# Designing a minibinder against a Prevotella DUF3575 protein

Target sequence: MNIKKFVFVFLLMLLAGANQKVLGQSWTIRTNLAYDAMLIPSLGAEYALSDRHSISLMGTYNRFNSGDKKWKNWSVQPELRLWREAPFMGWFMGINVIGGGFNINNVRIGGLGDKHRQGYMMGTGLSVGYHKMLSTHWNLEFSLGADVLLTSYDRFNVGEYEGHFERGIVLPIGTGISLVYVIY

Starting binder: QIKKIAALILIQPALSFELLDLQGELDDVEAKKEDKKEKDKKIKEIEKERDEVFALAIQNQADIAKLIASL

The target is a DUF3575 domain-containing protein from an unclassified Prevotella, possibly just one domain of it. The 71-residue binder lays two helices against a site made mostly of strands, with hydrophobic residues such as Phe142, Leu144 and Leu171 and basic ones such as Arg155 and Arg167.

All structures and outcomes here are computed, and none is measured. Each mutant is built from the best design so far and compared with it. Substituted residues always belong to the binder, and their partners to the target.

## 1. Positions 17, 19 and 65

Q: This mutant has histidine in place of Phe17, isoleucine in place of Leu19 and aspartate in place of Ala65. Phe17 rests on the target's Met38, Ile109 and Gly110, Leu19 meets Leu171, and Ala65 grazes Trp91 and Leu144. What happens to the predicted strength of the complex?

A: It falls sharply, and no reliable pose emerges. Added polarity beside hydrophobic surface may be costly, but no single substitution can be blamed. The starting design stays.

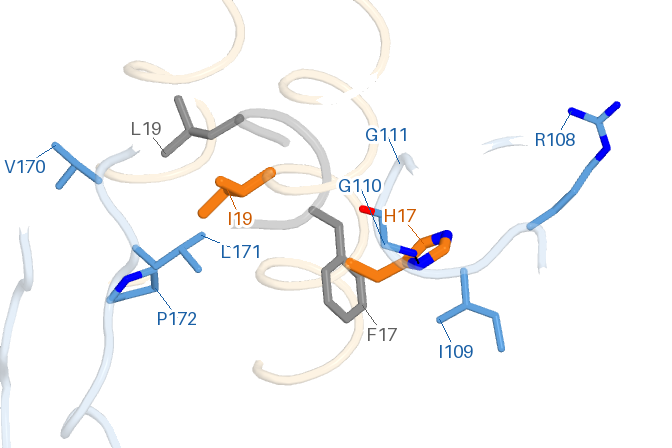
Histidine in place of Phe17 and isoleucine in place of Leu19 near Ile109 and Leu171, with old side chains gray, new ones orange and target residues blue. These views use one predicted model apiece and draw its polar contacts as dashes; a bond that most other predictions lack is treated as absent in the text.

## 2. Positions 20, 30 and 61

Q: Leu20 touches the target's Gly110 and Leu171, Glu30 pairs with Arg167, and Gln61 lies against Leu144 while hydrogen-bonding to Thr175 and the Gly145 backbone. Is binding damaged by isoleucine in place of Leu20, arginine in place of Glu30 and serine in place of Gln61?

A: It is; predicted binding suffers badly, with no dependable pose. Arginine might repel Arg167, and serine is probably too short for glutamine's hydrogen bonds, though the effects cannot be separated. The mutant is dropped.

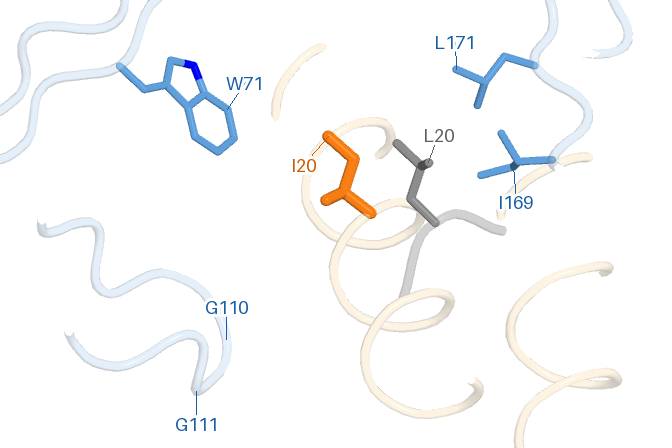
Isoleucine in place of Leu20, near Gly110 and Leu171.

## 3. Positions 12, 17 and 23

Q: Take aspartate in place of Gln12, arginine in place of Phe17 and leucine in place of Gln23. Gln12 touches the target's Pro172 and Thr175, Phe17 covers Met38, Ile109 and Gly110, and Gln23 leans on Arg167. Is this bad news for binding?

A: No, good news: predicted binding rises. Asp12 keeps both neighbors and hydrogen-bonds to Thr175, Leu23 reaches Ile169 as well as Arg167, and Arg17 has no lasting partner. The binder's Asp27 also gains a salt bridge to Arg117. Credit cannot be divided, but Phe17's packing appears dispensable here. All three substitutions are carried forward.

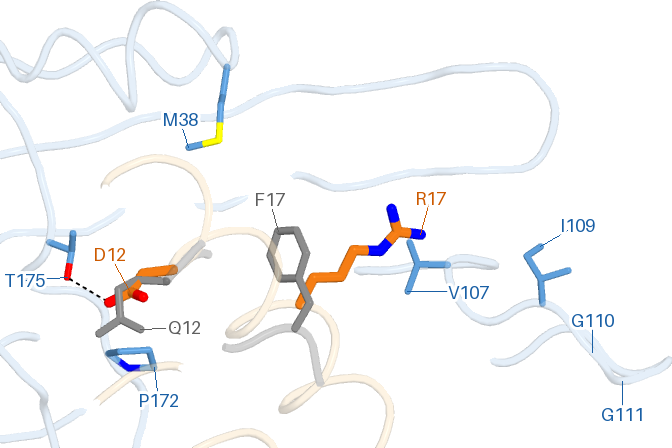
Arginine in place of Phe17 and aspartate in place of Gln12, with Met38, Ile109, Pro172 and Thr175.

## 4. Position 69

Q: Ala69, late in the second helix, only brushes the target's Trp91. Does glutamate in place of Ala69 leave binding better or worse than in the best design so far?

A: Better, by prediction. Glu69 still only brushes Trp91, so its own contacts do not explain the gain. Elsewhere, the binder's Leu20 picks up Gly111 and its Asp27 picks up Phe165. Glu69 is kept.

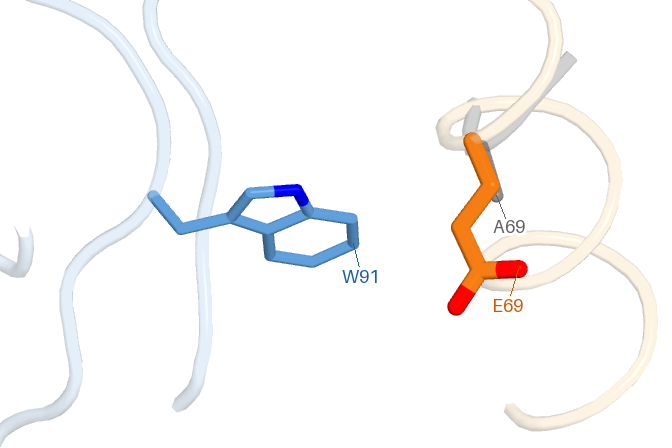
Glutamate in place of Ala69, beside Trp91.

## 5. Position 19

Q: Leu19, in the first helix, sits against the target's Leu171. With histidine in place of Leu19, does the mutant gain or lose affinity?

A: It loses much of its predicted affinity and has no trustworthy pose. In this setting, a polar ring may be a poor replacement for leucine's hydrophobic contact. Leu19 stays.

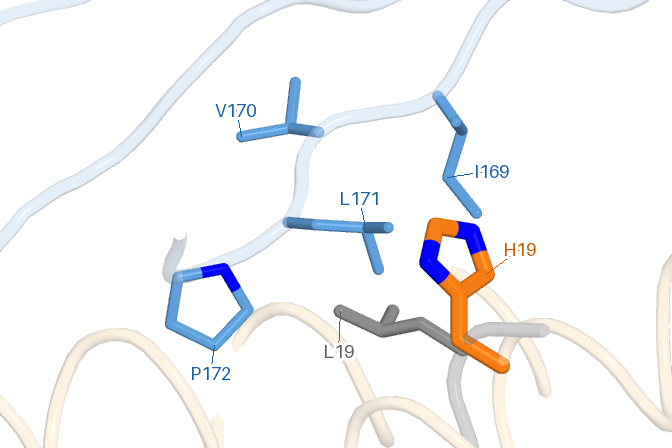
Histidine in place of Leu19, near Ile169, Val170 and Leu171.

## 6. Position 54

Q: Phe54, in the second helix, covers the target's Ala146, Val170 and Pro172. With isoleucine in place of Phe54, does the binder hold on more or less avidly?

A: Far less avidly, the prediction suggests. Ile54 makes no steady contact, and the binder's Ala57 loses Pro172. The smaller side chain apparently cannot reach a patch that this version of the binder relies on. Phe54 stays.

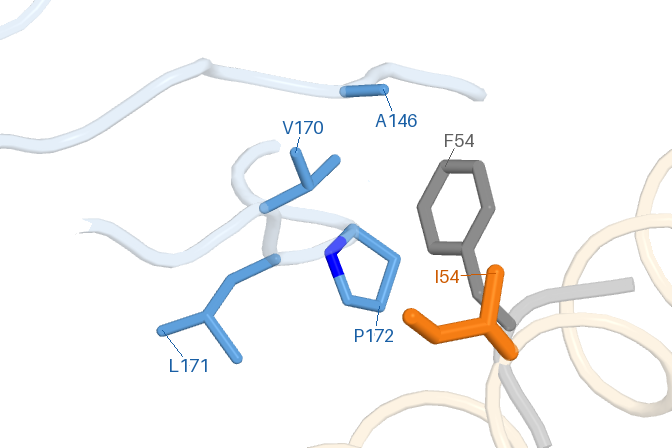
Isoleucine in place of Phe54, with Ala146, Val170 and Pro172.

## 7. Position 28

Q: Asp28 forms a salt bridge with the target's Arg155 but also lies near the like-charged Asp114. What does lysine in place of Asp28 do to the strength of the complex?

A: It is predicted to weaken it. Lys28 pairs with Asp114 and gives up Arg155. This seems a poor trade, perhaps because the target's surroundings are mostly positive. Asp28 stays.

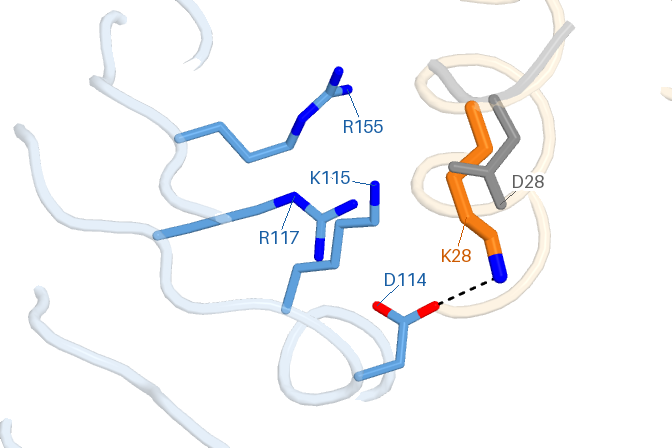
Lysine in place of Asp28, among Asp114, Lys115, Arg117 and Arg155.

## 8. Positions 20, 57 and 64

Q: Leu20 contacts the target's Gly111 and Leu171, Ala57 meets Pro172, and Ile64 meets Leu144. Do valine in place of Leu20, phenylalanine in place of Ala57 and valine in place of Ile64 damage binding?

A: They do; predicted binding suffers heavily, and the pose is uncertain. The valines may leave gaps, or the phenylalanine may crowd Pro172. None is kept.

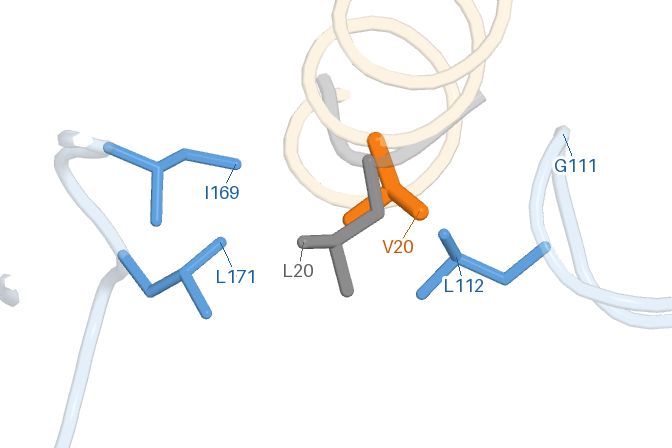
Valine in place of Leu20, near Gly111, Ile169 and Leu171.

## 9. Position 68

Q: Ile68 nestles against the target's aromatic Trp91, Tyr130 and Phe142. Is leucine in place of Ile68 bad news for binding?

A: No, it is neutral news: predicted binding is about the same. Leu68 keeps Trp91 and Phe142 but loses Tyr130, suggesting that hydrophobic bulk matters more here than exact branching. Without a gain, Ile68 stays.

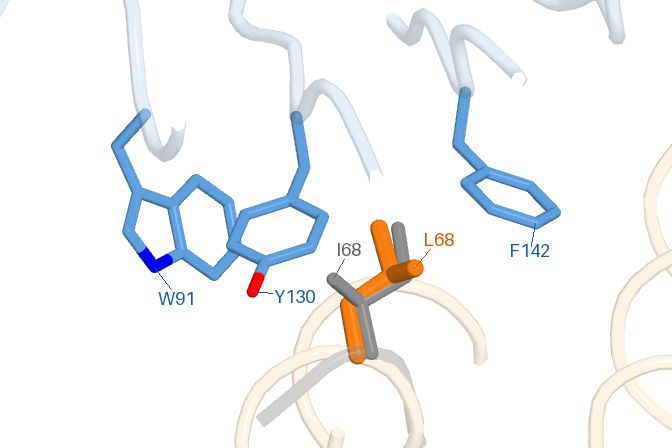
Leucine in place of Ile68, with Trp91, Tyr130 and Phe142.

## 10. Positions 19, 21 and 57

Q: Now take methionine in place of Leu19, glutamine in place of Asp21 and methionine in place of Ala57. Leu19 touches the target's Leu171, Asp21 touches Gly110 and hydrogen-bonds to the Gly111 backbone, and Ala57 meets Pro172. Is binding better or worse?

A: Worse, as modelled. Met19 shifts to Ile169 and Val170, and Met57 reaches Leu171 as well as Pro172. However, Gln21 only skims Gly111, and the binder's Asp12 loses Thr175. The new packing may not repay the lost hydrogen bonds. The mutant is set aside.

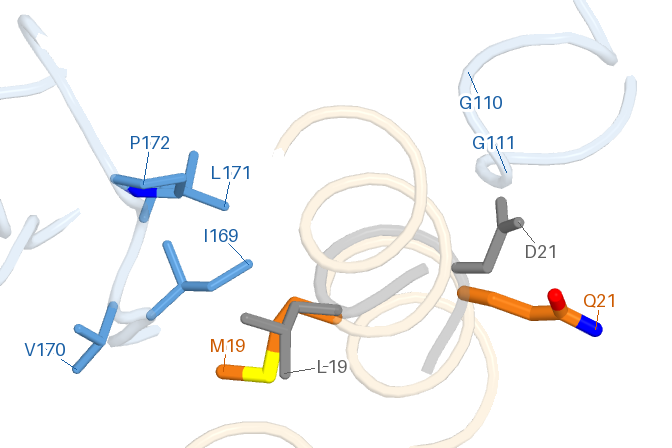
Methionine in place of Leu19 and glutamine in place of Asp21, with Gly111, Ile169, Val170 and Leu171.

## 11. Position 26

Q: Leu26 makes only glancing contact with the target's Arg167. Does phenylalanine in place of Leu26 gain or lose affinity?

A: It loses a great deal of predicted affinity, leaving no credible pose. So light a contact does not explain this, though the ring might disturb the binder's own packing. Leu26 stays.

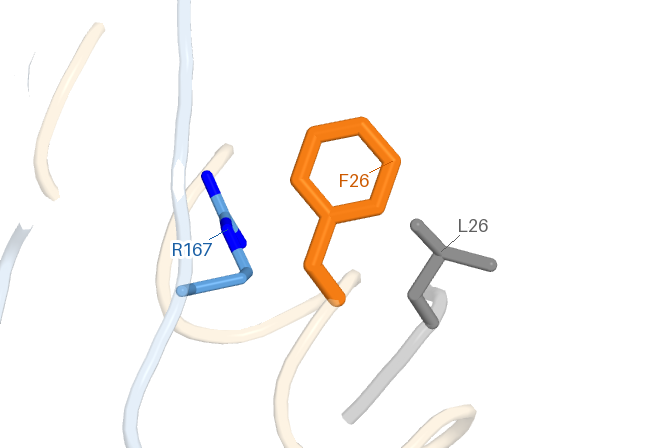
Phenylalanine in place of Leu26, beside Arg167.

## 12. Positions 13, 19 and 54

Q: This mutant has glutamine in place of Pro13, histidine in place of Leu19 and isoleucine in place of Phe54. Pro13 touches the target's Met38, Leu19 touches Leu171, and Phe54 covers Ala146, Val170 and Pro172. Does it bind more or less avidly?

A: Far more avidly, the prediction suggests. Gln13 keeps Met38 and hydrogen-bonds to the Ala34 backbone. His19 lies against Ile169 and hydrogen-bonds to the Val170 backbone, while Ile54 again has no steady partner. The binder's Leu26 backbone gains a hydrogen bond to Arg167, though its Asp12 loses Thr175.

His19 and Ile54 each fared very poorly alone, so context matters. Removing a proline may let the first helix settle differently and bring His19 into position, but Gln13 is not tested alone. All three are carried forward.

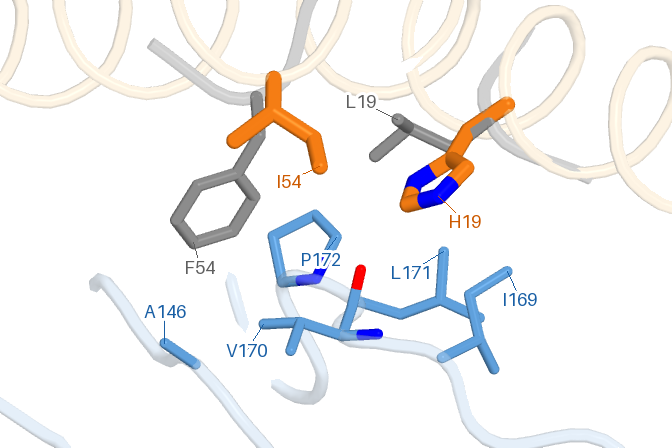
Histidine in place of Leu19 and isoleucine in place of Phe54, with Ala146, Ile169, Val170 and Pro172.

## 13. Position 28

Q: In the new best design so far, Asp28 still pairs with the target's Arg155. What does lysine in place of Asp28 now do to the strength of the complex?

A: It is again predicted to weaken it. Lys28 hardly reaches Asp114 or Arg117. The binder's Asp27 takes over Arg155, but its Leu26 loses the hydrogen bond to Arg167. Both lysine mutants suggest that this position suits a negative charge, and Asp28 stays.

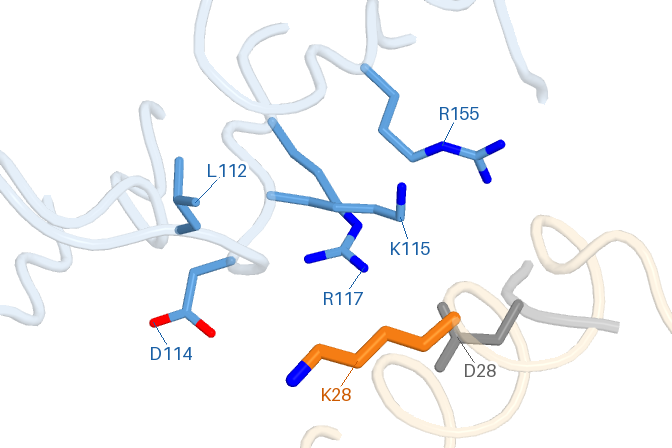
Lysine in place of Asp28, near Asp114, Arg117 and Arg155.

## 14. Position 9

Q: Ile9, early in the first helix, lies on the target's Gly176 and Ile177. Does aspartate in place of Ile9 damage binding?

A: It does; predicted binding suffers severely, and no convincing pose remains. The likely cost is burying a charge against a nonpolar surface with nothing to balance it. Ile9 stays.

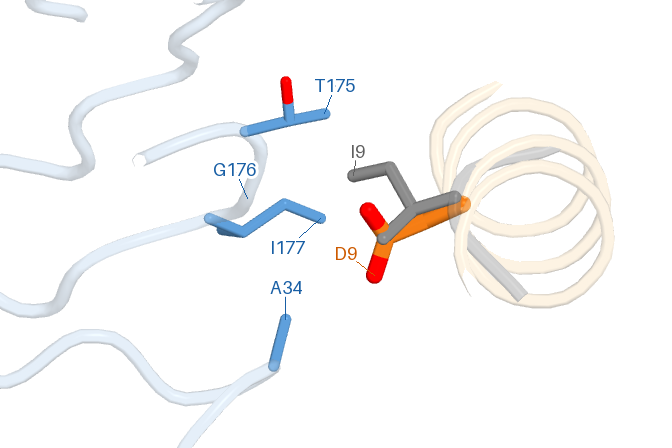
Aspartate in place of Ile9, laid onto the earlier design's pose beside Gly176 and Ile177.

## 15. Positions 12, 21 and 61

Q: Asp12 touches the target's Pro172, Asp21 now has no regular partner, and Gln61 contacts Leu144 and hydrogen-bonds to Gly145 and Thr175. Are lysine in place of Asp12, glutamate in place of Asp21 and alanine in place of Gln61 bad news for binding?

A: Yes, predicted binding suffers greatly, with no secure pose. Alanine cannot make glutamine's side-chain hydrogen bonds, a plausible cause, though the other substitutions may contribute. None is kept.

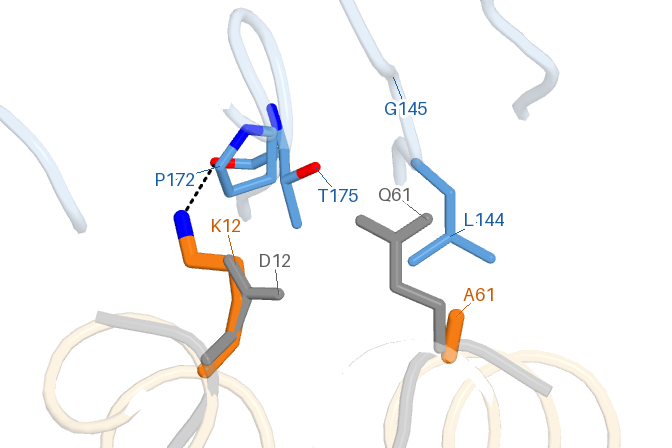
Alanine in place of Gln61 and lysine in place of Asp12, with Leu144, Gly145, Pro172 and Thr175.

## The resulting design

The best overall is mutant 12: QIKKIAALILIDQALSREHLDLLGELDDVEAKKEDKKEKDKKIKEIEKERDEVIALAIQNQADIAKLIESL

It differs from the start at Asp12, Gln13, Arg17, His19, Leu23, Ile54 and Glu69. It is predicted to bind far better, with a confidently modelled interface.

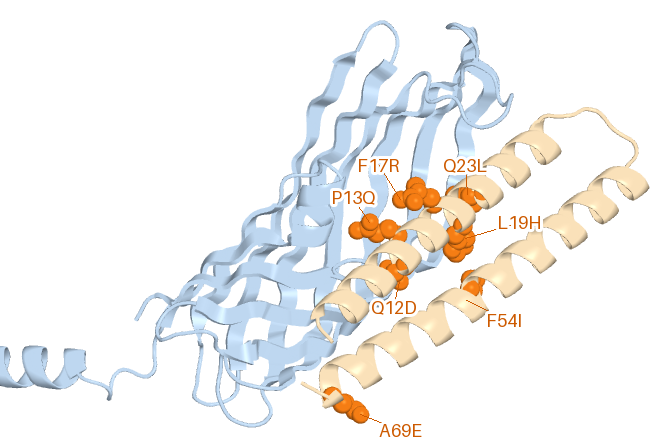
The whole final complex, with the target pale blue, the binder pale orange and side chains that differ from the start as orange spheres.

## What this target wants

The predictions favor hydrophobic side chains along the strands. The binder's Ile2, Ile5 and Ile9 cover the target's Phe142, Gly176 and Ile177, and its Leu20 meets Ile169 and Leu171. On the second helix, Ile64 meets Leu144, and isoleucine or leucine at 68 fits the aromatic patch.

They also favor acids at binder positions 27, 28 and 30, facing the target's Arg117, Arg155 and Arg167, and hydrogen bonds to the target's backbone from Gln13, His19 and Gln61. His19 and Ile54 are favored only as a set with Gln13.

The substitutions to avoid, by these predictions, are aspartate at 9, lysine at 28, phenylalanine at 26, and His19 or Ile54 introduced alone. Replacing Leu20 or shortening Gln61 also looks risky, though each is tested only alongside other substitutions.